# Mutations in an antibody Fv directed at a Strongyloididae SAM domain-containing protein

The Fv covers a largely helical surface of its target, a SAM domain-containing protein from Strongyloididae. In this patch, a loop tyrosine lies among asparagines, aliphatic side chains and several charged residues, most of them acidic. All structures and binding outcomes here are computed predictions, not measurements.

Target: MSRPYKINFHRPMCFWNANEVEAWLKIKKPKLALRYSGIFINNYVTGRVLVDLTEADLAEIGVNNHEERQELLVEIKKGRLTSDLDEMMKLKDI

Starting Fv: VH: EVKLVESGGGLVQPGGSLTLSCATSGFTFNTGLMYWVRQTPEKRLEWVAYIILVGGIKYYSDAVKGRFTISRDNAKNTLFLQMSRLKSEDTAVYYCARQSAIYSDYWGQGTSVTVSS VL: DVVMTQTPLSLPVSLGDQASISCRSSQSIDESNILTFLHWYLQKPGQSPKLLIYKISNRYSGVPDRFSGSGSGTDFTLKISRVEAEDLGVYFCSQHRIGGSITFGGGTKLEIK

Here is the predicted structure of the unmutated complex.
């Protein structure tokens, strides 16, 4: 594959709507998206909710597998770090 | 099986405070969305506040922002609405409601709040 | 915020009549936004509102097929093909933008002539 699809999100993760959250999960973890995107939608997981999810939260909404919860938490943390770095770069250019 | 029961309404003077409770049973409390909606004496429905229960994210209508606080006690499966600096415009029947998966929607029977001098 | 305008405010009917209630939103309701919805509620006398139609056209559990919802963009309609006595009450449309606001129409009272 010559080039992966690039997530083109214009704002920090915490501002994402549900469409952006779903798109992000499909790109980063397609197998988990197949299993859990419905659960996220059913529990209103927007970016504002997503950025602060805990393992207990994921279990509560129905992600019952510990390793899958950890995979999701890692991806959430990576997405937050990307957003933080982007904001730092904008401030540096001022 | 799903049950929502509001309480704590009453008569209060302008500038006063009141806390409403919504006792729930018959569902997993810490999931979905819960909200307060009020019905004015003119029978209009107005949203007041809602909480996305996973993560505890809260939203308020402009009419109540800064005066009302939505909160919960997970151990008691209870939702609260703390109301302060009450105005005559806050007079209404206050409903507690729950939505899960957009396909389930449950409302309590309401509790009456009257703000009158 | 999105303003929801219902017409008519009062709808007198005879039993067995068809009824039609209109709801117009001040902004387009785009169903491609996963957590943006248009719903219809019925409030019977002395009761709390109950969900009737969700996501424009889907009947909630237990709702008879004489109720149908339609529309797109800013214009939405609830139809009752043959009004029965248990259908009397006040109908509300609502829009839900989760992460934002929830707004309701002013209501339409369905009543016997």

Binder residues are labelled VH or VL, and numbering is sequential along each chain. Initially, VH Leu33, VH Ile52, VL Leu35 and VL Ile98 surround target Tyr44. CDR-H1 and CDR-H2 extend toward target Ile61, while CDR-L1 covers target Ala18 and Asn19. Each mutant is made from, and compared with, the best design so far, called the reference.

## VH Gln99Asp and VH Ala101Ser

Both mutations lie in CDR-H3. VH Gln99 makes a backbone hydrogen bond with target Tyr44, and VH Ala101 rests against target Asn42, their main chains hydrogen-bonded. What the pair does, in the prediction, is reduce binding, and the starting Fv remains the reference.

VH Asp99 hydrogen-bonds to the tyrosine, but VH Ser101 loses the main-chain bond and only grazes the target. That loss may explain the result, although the added charge could also contribute.

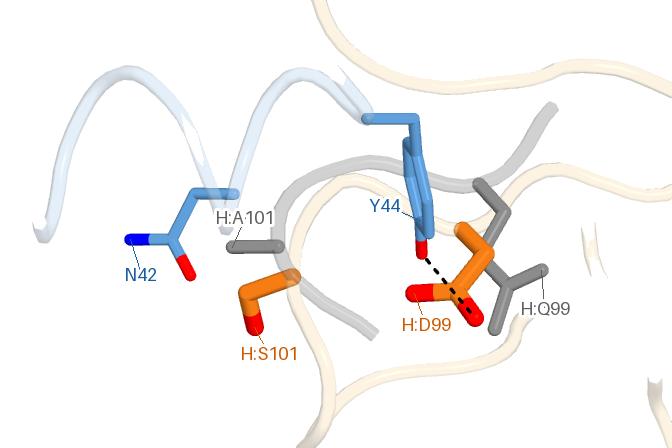
VH Gln99Asp and Ala101Ser near target Asn42 and Tyr44, with old side chains gray, new ones orange and target residues blue. Here and below, any dashes link polar atoms that lie close in one sampled model; the text goes by what most predictions agree on, which may be fewer bonds.

## VL Leu35Arg

VL Leu35, in CDR-L1, lies against target Ala18 and Tyr44. Our model suggests that arginine here severely hinders recognition of the target.

The mutant cannot be placed reliably, so its contacts are unknown. A long, charged side chain is probably ill suited to a site formed by a methyl group and an aromatic ring.

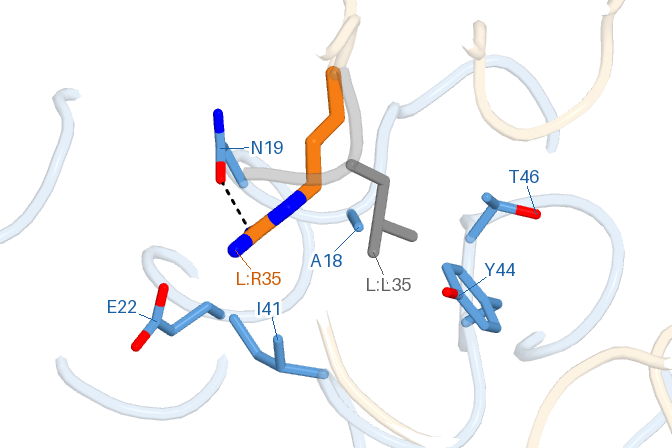
VL Leu35Arg with target residues including Ala18, Glu22 and Tyr44.

## VH Val54Ile and VH Tyr59Asn

In CDR-H2, VH Val54 contacts target Asp57 and Ile61, while VH Tyr59 just reaches target Arg48. For binding to the target, the two mutations are predicted to be very harmful.

No dependable complex emerges. Extra bulk at VH 54 or the loss of an aromatic ring that might support the loop could be responsible.

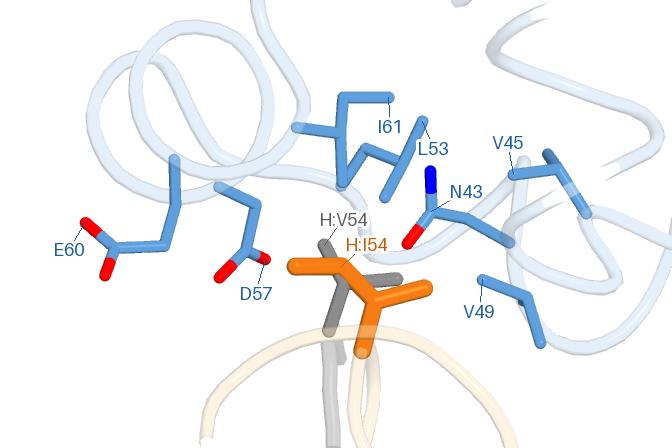
VH Val54Ile with target residues including Leu53, Asp57 and Ile61.

## VH Thr31Val

VH Thr31, in CDR-H1, sits against target Glu60 and Ile61. What swapping its hydroxyl for a methyl does is reduce predicted binding.

Valine touches the same residues, so the contacts do not explain the decline. Since the side chains are similar in shape, the hydroxyl may be preferred beside the target's carboxylate.

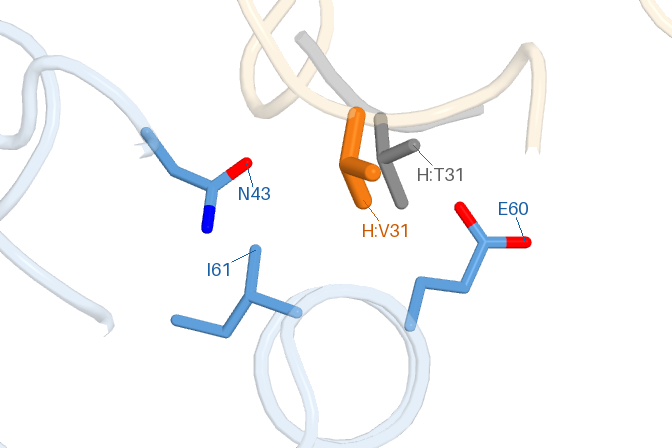
VH Thr31Val beside target Asn43, Glu60 and Ile61.

## VH Val54Ile and VL Ile34Met

VH Val54 meets target Asp57 and Ile61. VL Ile34, in CDR-L1, covers target Ala18, Asn19, Glu22 and Ile41, with a backbone hydrogen bond to Asn19. Our model suggests that this combination hinders recognition.

VH Ile54 additionally reaches target Glu60, whereas VL Met34 keeps the hydrogen bond but loses target Ala18. Flexible methionine may fit less snugly than branched isoleucine, though neither mutation is tested alone.

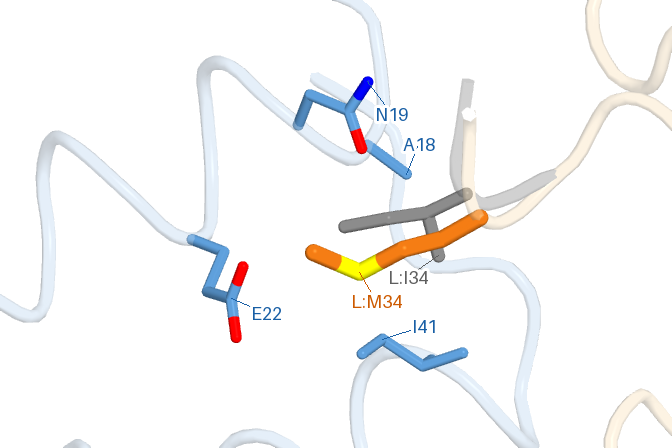
VL Ile34Met with target Ala18, Asn19, Glu22 and Ile41.

## VH Asn30Asp and VH Thr31Trp

The original CDR-H1 residues both touch target Glu60, and VH Thr31 also touches target Ile61. For modelled binding, replacing them with aspartate and tryptophan is highly detrimental.

The bound arrangement becomes uncertain. Aspartate might repel the target glutamate, and the indole might be too large for the space threonine occupies.

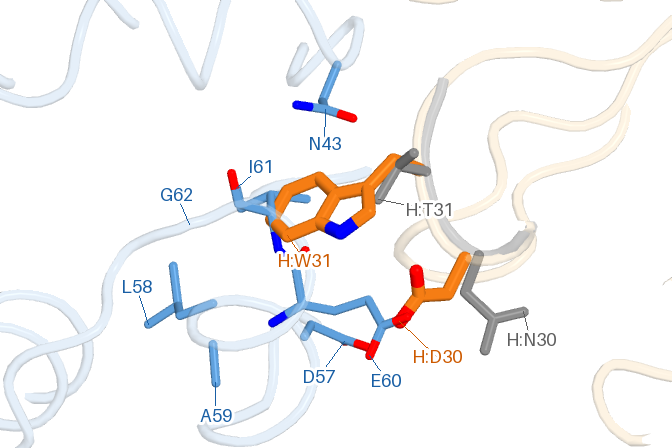
VH Asn30Asp and Thr31Trp, overlaid on the reference pose, near target Asp57, Glu60 and Ile61.

## VH Leu33Thr

VH Leu33 is the CDR-H1 residue that presses against target Tyr44. What threonine does here, according to the model, is sharply reduce binding.

Its contacts cannot be assigned with confidence. Being shorter and more polar, it probably fails to supply the nonpolar surface that leucine offers the ring.

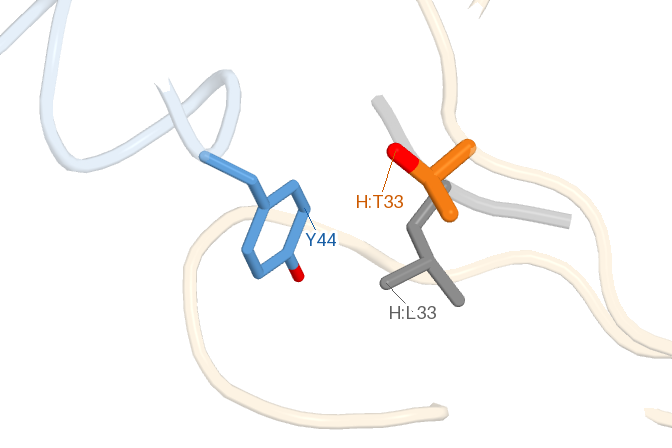
VH Leu33Thr, overlaid on the reference pose, beside target Tyr44.

## VH Ser100His

VH Ser100, in CDR-H3, makes only glancing contact with target Asn42 and Tyr44. Our model suggests that histidine enhances recognition of the target, and this mutant becomes the reference.

VH His100 packs against target Asn42, and neighbouring VH Gln99 now packs against Tyr44, although VH Thr31 loses target Glu60. The imidazole plausibly fills space that serine leaves open while remaining compatible with a polar amide.

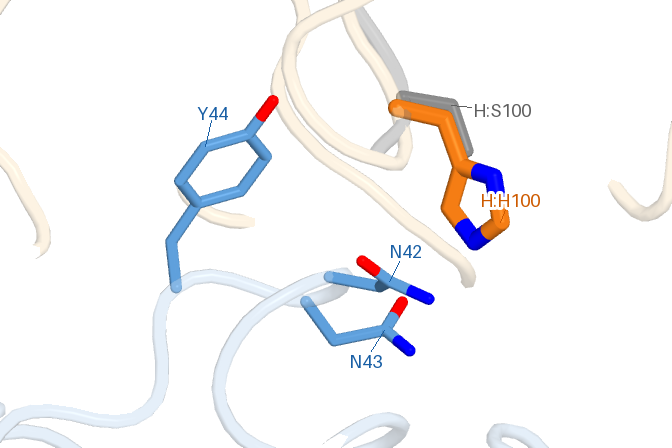
VH Ser100His with target Asn42, Asn43 and Tyr44.

## VH Thr28Ile and VH Gly32Leu

In CDR-H1, VH Thr28 brushes target Glu60, and the VH Gly32 backbone hydrogen-bonds to target Asn43. For binding, these mutations are expected to be very harmful, and neither is kept.

The model finds no convincing placement. Leucine may crowd a spot where the backbone approaches the target closely, but an effect of VH Ile28 cannot be excluded.

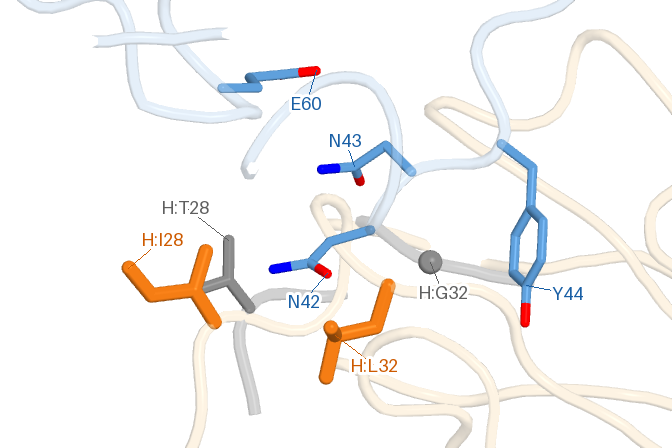
VH Thr28Ile and Gly32Leu with target Asn42, Asn43, Tyr44 and Glu60.

## VH Gly55Val and VL Asn33Asp

VH Gly55, in CDR-H2, scarcely meets target Asp57, and VL Asn33, in CDR-L1, skims target Asn17 and Asn19. What these mutations do is boost predicted binding, and both enter the reference.

VH Val55 lies against target Val49, Asp52 and Leu53, while VL Asp33 stays marginal, near target Asn19. Covering the target's aliphatic side chains is a plausible source of the gain, although the result belongs to the pair.

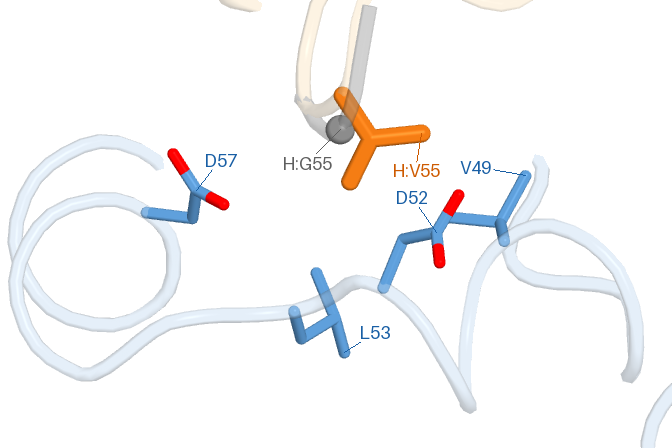
VH Gly55Val with target Val49, Asp52, Leu53 and Asp57.

## VH Ile52Leu and VL Ile34Pro

VH Ile52, in CDR-H2, bridges target Tyr44 and Val49. VL Ile34 contacts target Ala18, Asn19, Glu22 and Ile41 and makes its backbone bond to Asn19. Our model suggests that the pair greatly hinders recognition, so the reference stands.

VH Leu52 loses target Val49, and VH Val54 loses target Leu53. VL Pro34 gives up target Glu22 and the hydrogen bond, consistent with proline's lack of an amide hydrogen. Losses on either chain could matter.

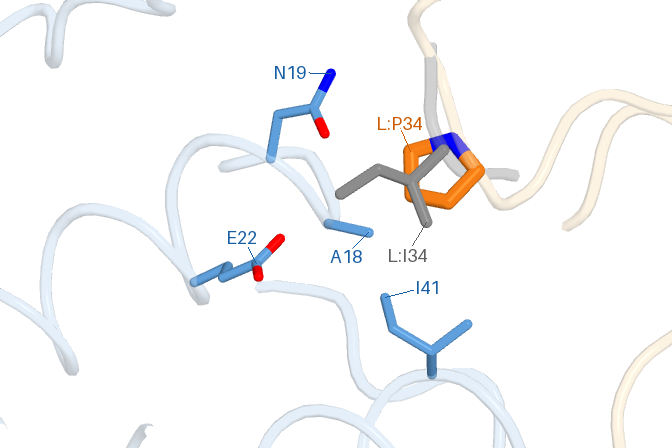
VL Ile34Pro with target Ala18, Asn19, Glu22 and Ile41.

## VL Glu31Asp and VL His96Phe

Neither VL Glu31, in CDR-L1, nor VL His96, in CDR-L3, touches the target consistently. For binding to the target, this pair is predicted to be beneficial, and both mutations are carried forward.

The new residues also lack persistent contacts. However, VL Phe37 now meets target Tyr44, while VH Ala101 ceases to pack against target Asn42. The effect is probably indirect, perhaps through altered loop packing around the tyrosine, and cannot be assigned to either mutation.

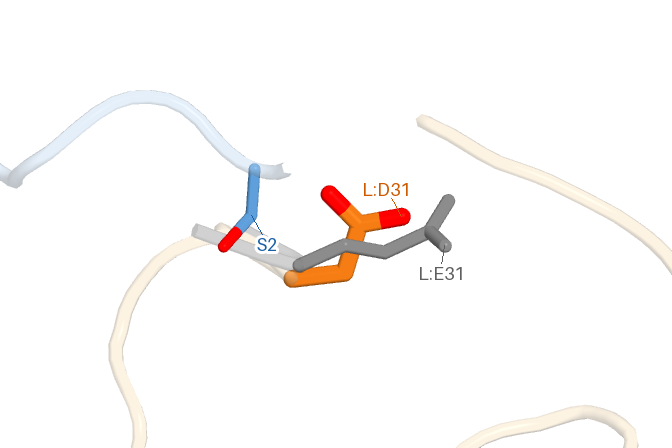
VL Glu31Asp with target Ser2.

## VL Asp33Val and VL Ile34Met

VL Asp33 lies at the fringe of target Asn17 and Asn19. In the current reference, VL Ile34 contacts target Ala18, Asn19 and Ile41 and retains its backbone bond. What the double mutation does is lower computed binding, and it is not retained.

VL Val33 reaches target Tyr5, VL Met34 adds target Glu22, and VH Ala101 regains packing and a main-chain bond with target Asn42. These gains do not explain the decline. Both mutants containing VL Met34 fare worse, but each carries another change.

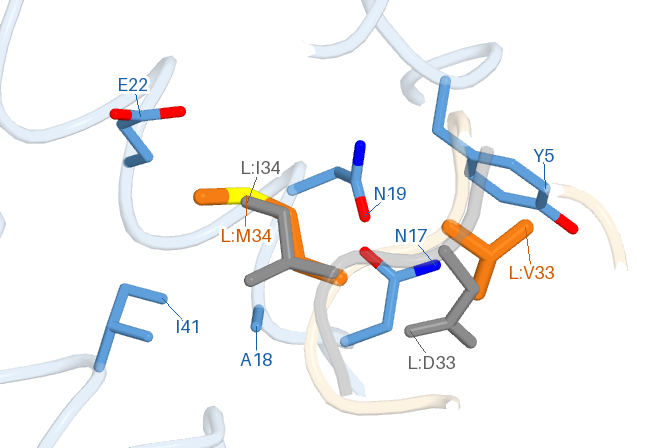
VL Asp33Val and Ile34Met with target residues including Tyr5, Asn19 and Glu22.

## VH Ile52Leu and VH His100Asp

VH Ile52 spans target Tyr44 and Val49, and VH His100 rests on target Asn42. Our model suggests that these replacements strongly hinder recognition.

VH Asp100 exchanges that packing for a backbone hydrogen bond to target Tyr44, while VH Ala101 picks up Asn42. As in the earlier VH Leu52 mutant, the leucine loses target Val49 and VH Val54 loses target Leu53. The repetition suggests that isoleucine's branching helps seat CDR-H2, although removing the histidine may also be costly.

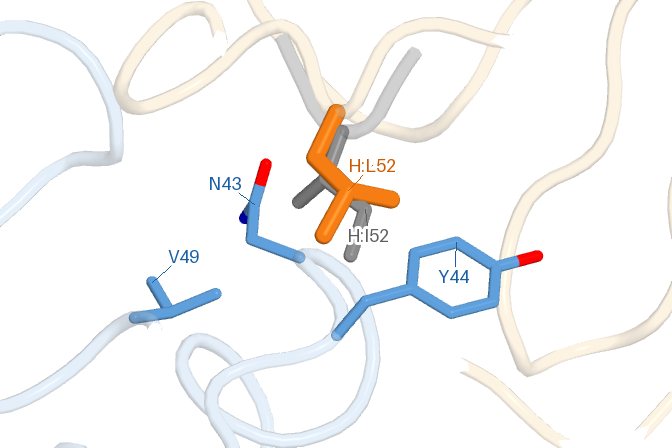
VH Ile52Leu with target Asn43, Tyr44 and Val49.

## VH Thr31Asn and VL Ile98Trp

VH Thr31 touches target Ile61, and VL Ile98, in CDR-L3, touches target Tyr44. For predicted binding, the combination is harmful.

VL Trp98 spreads over target Tyr44, Thr46, Arg48 and Val49 and hydrogen-bonds to the tyrosine's backbone, and VL Phe96 also reaches the tyrosine. Meanwhile, VH Asn31 hardly engages, VH Ile52 loses target Val49, and VH Val54 and Val55 lose target Leu53. The indole may gain its contacts by displacing CDR-H2, and the loss of threonine may add to the cost.

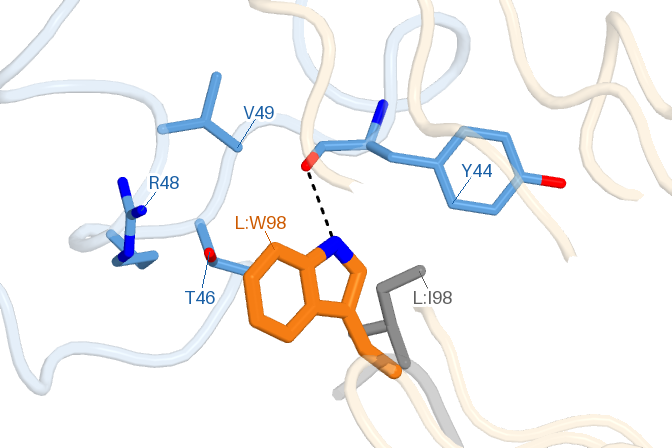
VL Ile98Trp with target Tyr44, Thr46, Arg48 and Val49.

## VH Ile57Ala and VH Gln99Leu

VH Ile57, in CDR-H2, lies across target Arg48 and Val49, while VH Gln99 both packs and hydrogen-bonds with target Tyr44. What this pair does, in the model, is greatly reduce binding, leaving the reference unchanged.

VH Ala57 retains only a faint contact with target Val49. VH Leu99 still packs against the tyrosine, with a backbone hydrogen bond, but VL Phe37 no longer packs there. New contacts from VH Ala101, VH Ile102 and VL Asp33 apparently do not compensate. Lost nonpolar coverage and removal of the glutamine amide are both plausible causes.

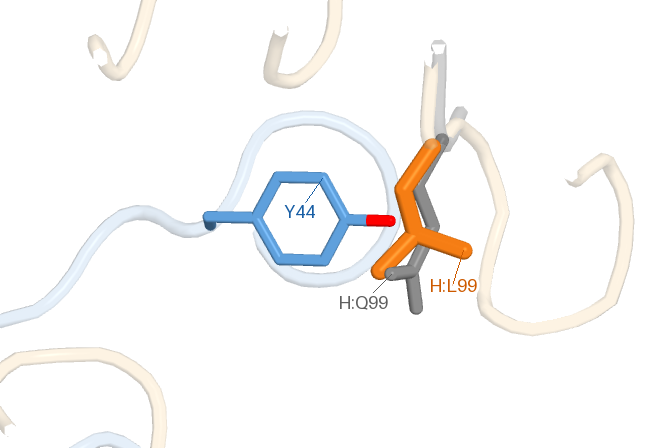
VH Gln99Leu beside target Tyr44.

## The final Fv and what the target favors

The best design carries VH Gly55Val and Ser100His together with VL Glu31Asp, Asn33Asp and His96Phe. It is predicted to bind far better than the starting Fv, and its interface is modelled with confidence.

Final Fv: VH: EVKLVESGGGLVQPGGSLTLSCATSGFTFNTGLMYWVRQTPEKRLEWVAYIILVVGIKYYSDAVKGRFTISRDNAKNTLFLQMSRLKSEDTAVYYCARQHAIYSDYWGQGTSVTVSS VL: DVVMTQTPLSLPVSLGDQASISCRSSQSIDDSDILTFLHWYLQKPGQSPKLLIYKISNRYSGVPDRFSGSGSGTDFTLKISRVEAEDLGVYFCSQFRIGGSITFGGGTKLEIK

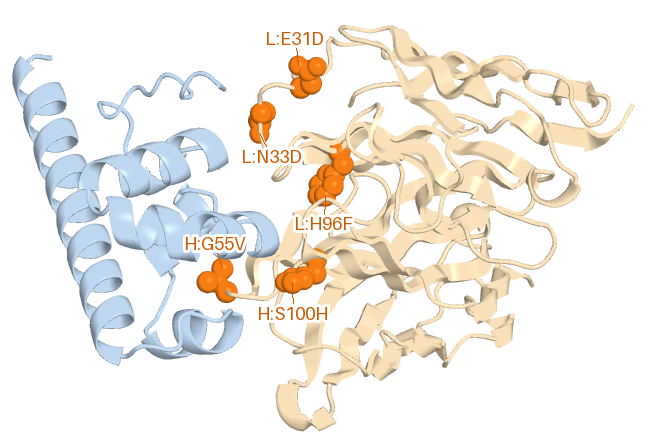
The whole final complex, with the target pale blue, the Fv pale orange and side chains that differ from the start as orange spheres.

The predictions favor a largely nonpolar enclosure for target Tyr44, formed by VH Leu33, VH Ile52, VL Leu35, VL Phe37 and VL Ile98, with VH Gln99 supplying a hydrogen bond. Evidence is clearest for the leucines, each of which is replaced alone. Alongside, β-branched aliphatic residues at VH 52, 54, 55 and 57 suit the surface around target Val49, Leu53 and Ile61.

At the more polar margins, the model prefers histidine at VH 100 against target Asn42 and threonine at VH 31. The favored design also has VH Asn30 hydrogen-bonded to target Glu60, and keeps backbone bonds from VH Gly32 to target Asn43 and from VL Ser32 and Ile34 to target Asn19.

The predictions argue against polar or charged replacements for the leucines around the tyrosine. Less certainly, because the mutations come in pairs, they disfavor bulky residues at VH 31, VH 32 and VL 98, leucine at VH 52, isoleucine at VH 54, truncation at VH 57, aspartate at VH 30, 99 or 100, and methionine or proline at VL 34. Added contacts alone do not ensure better predicted binding: the favorable mutants all alter positions that previously made little or no contact, and leave the main packing residues in place.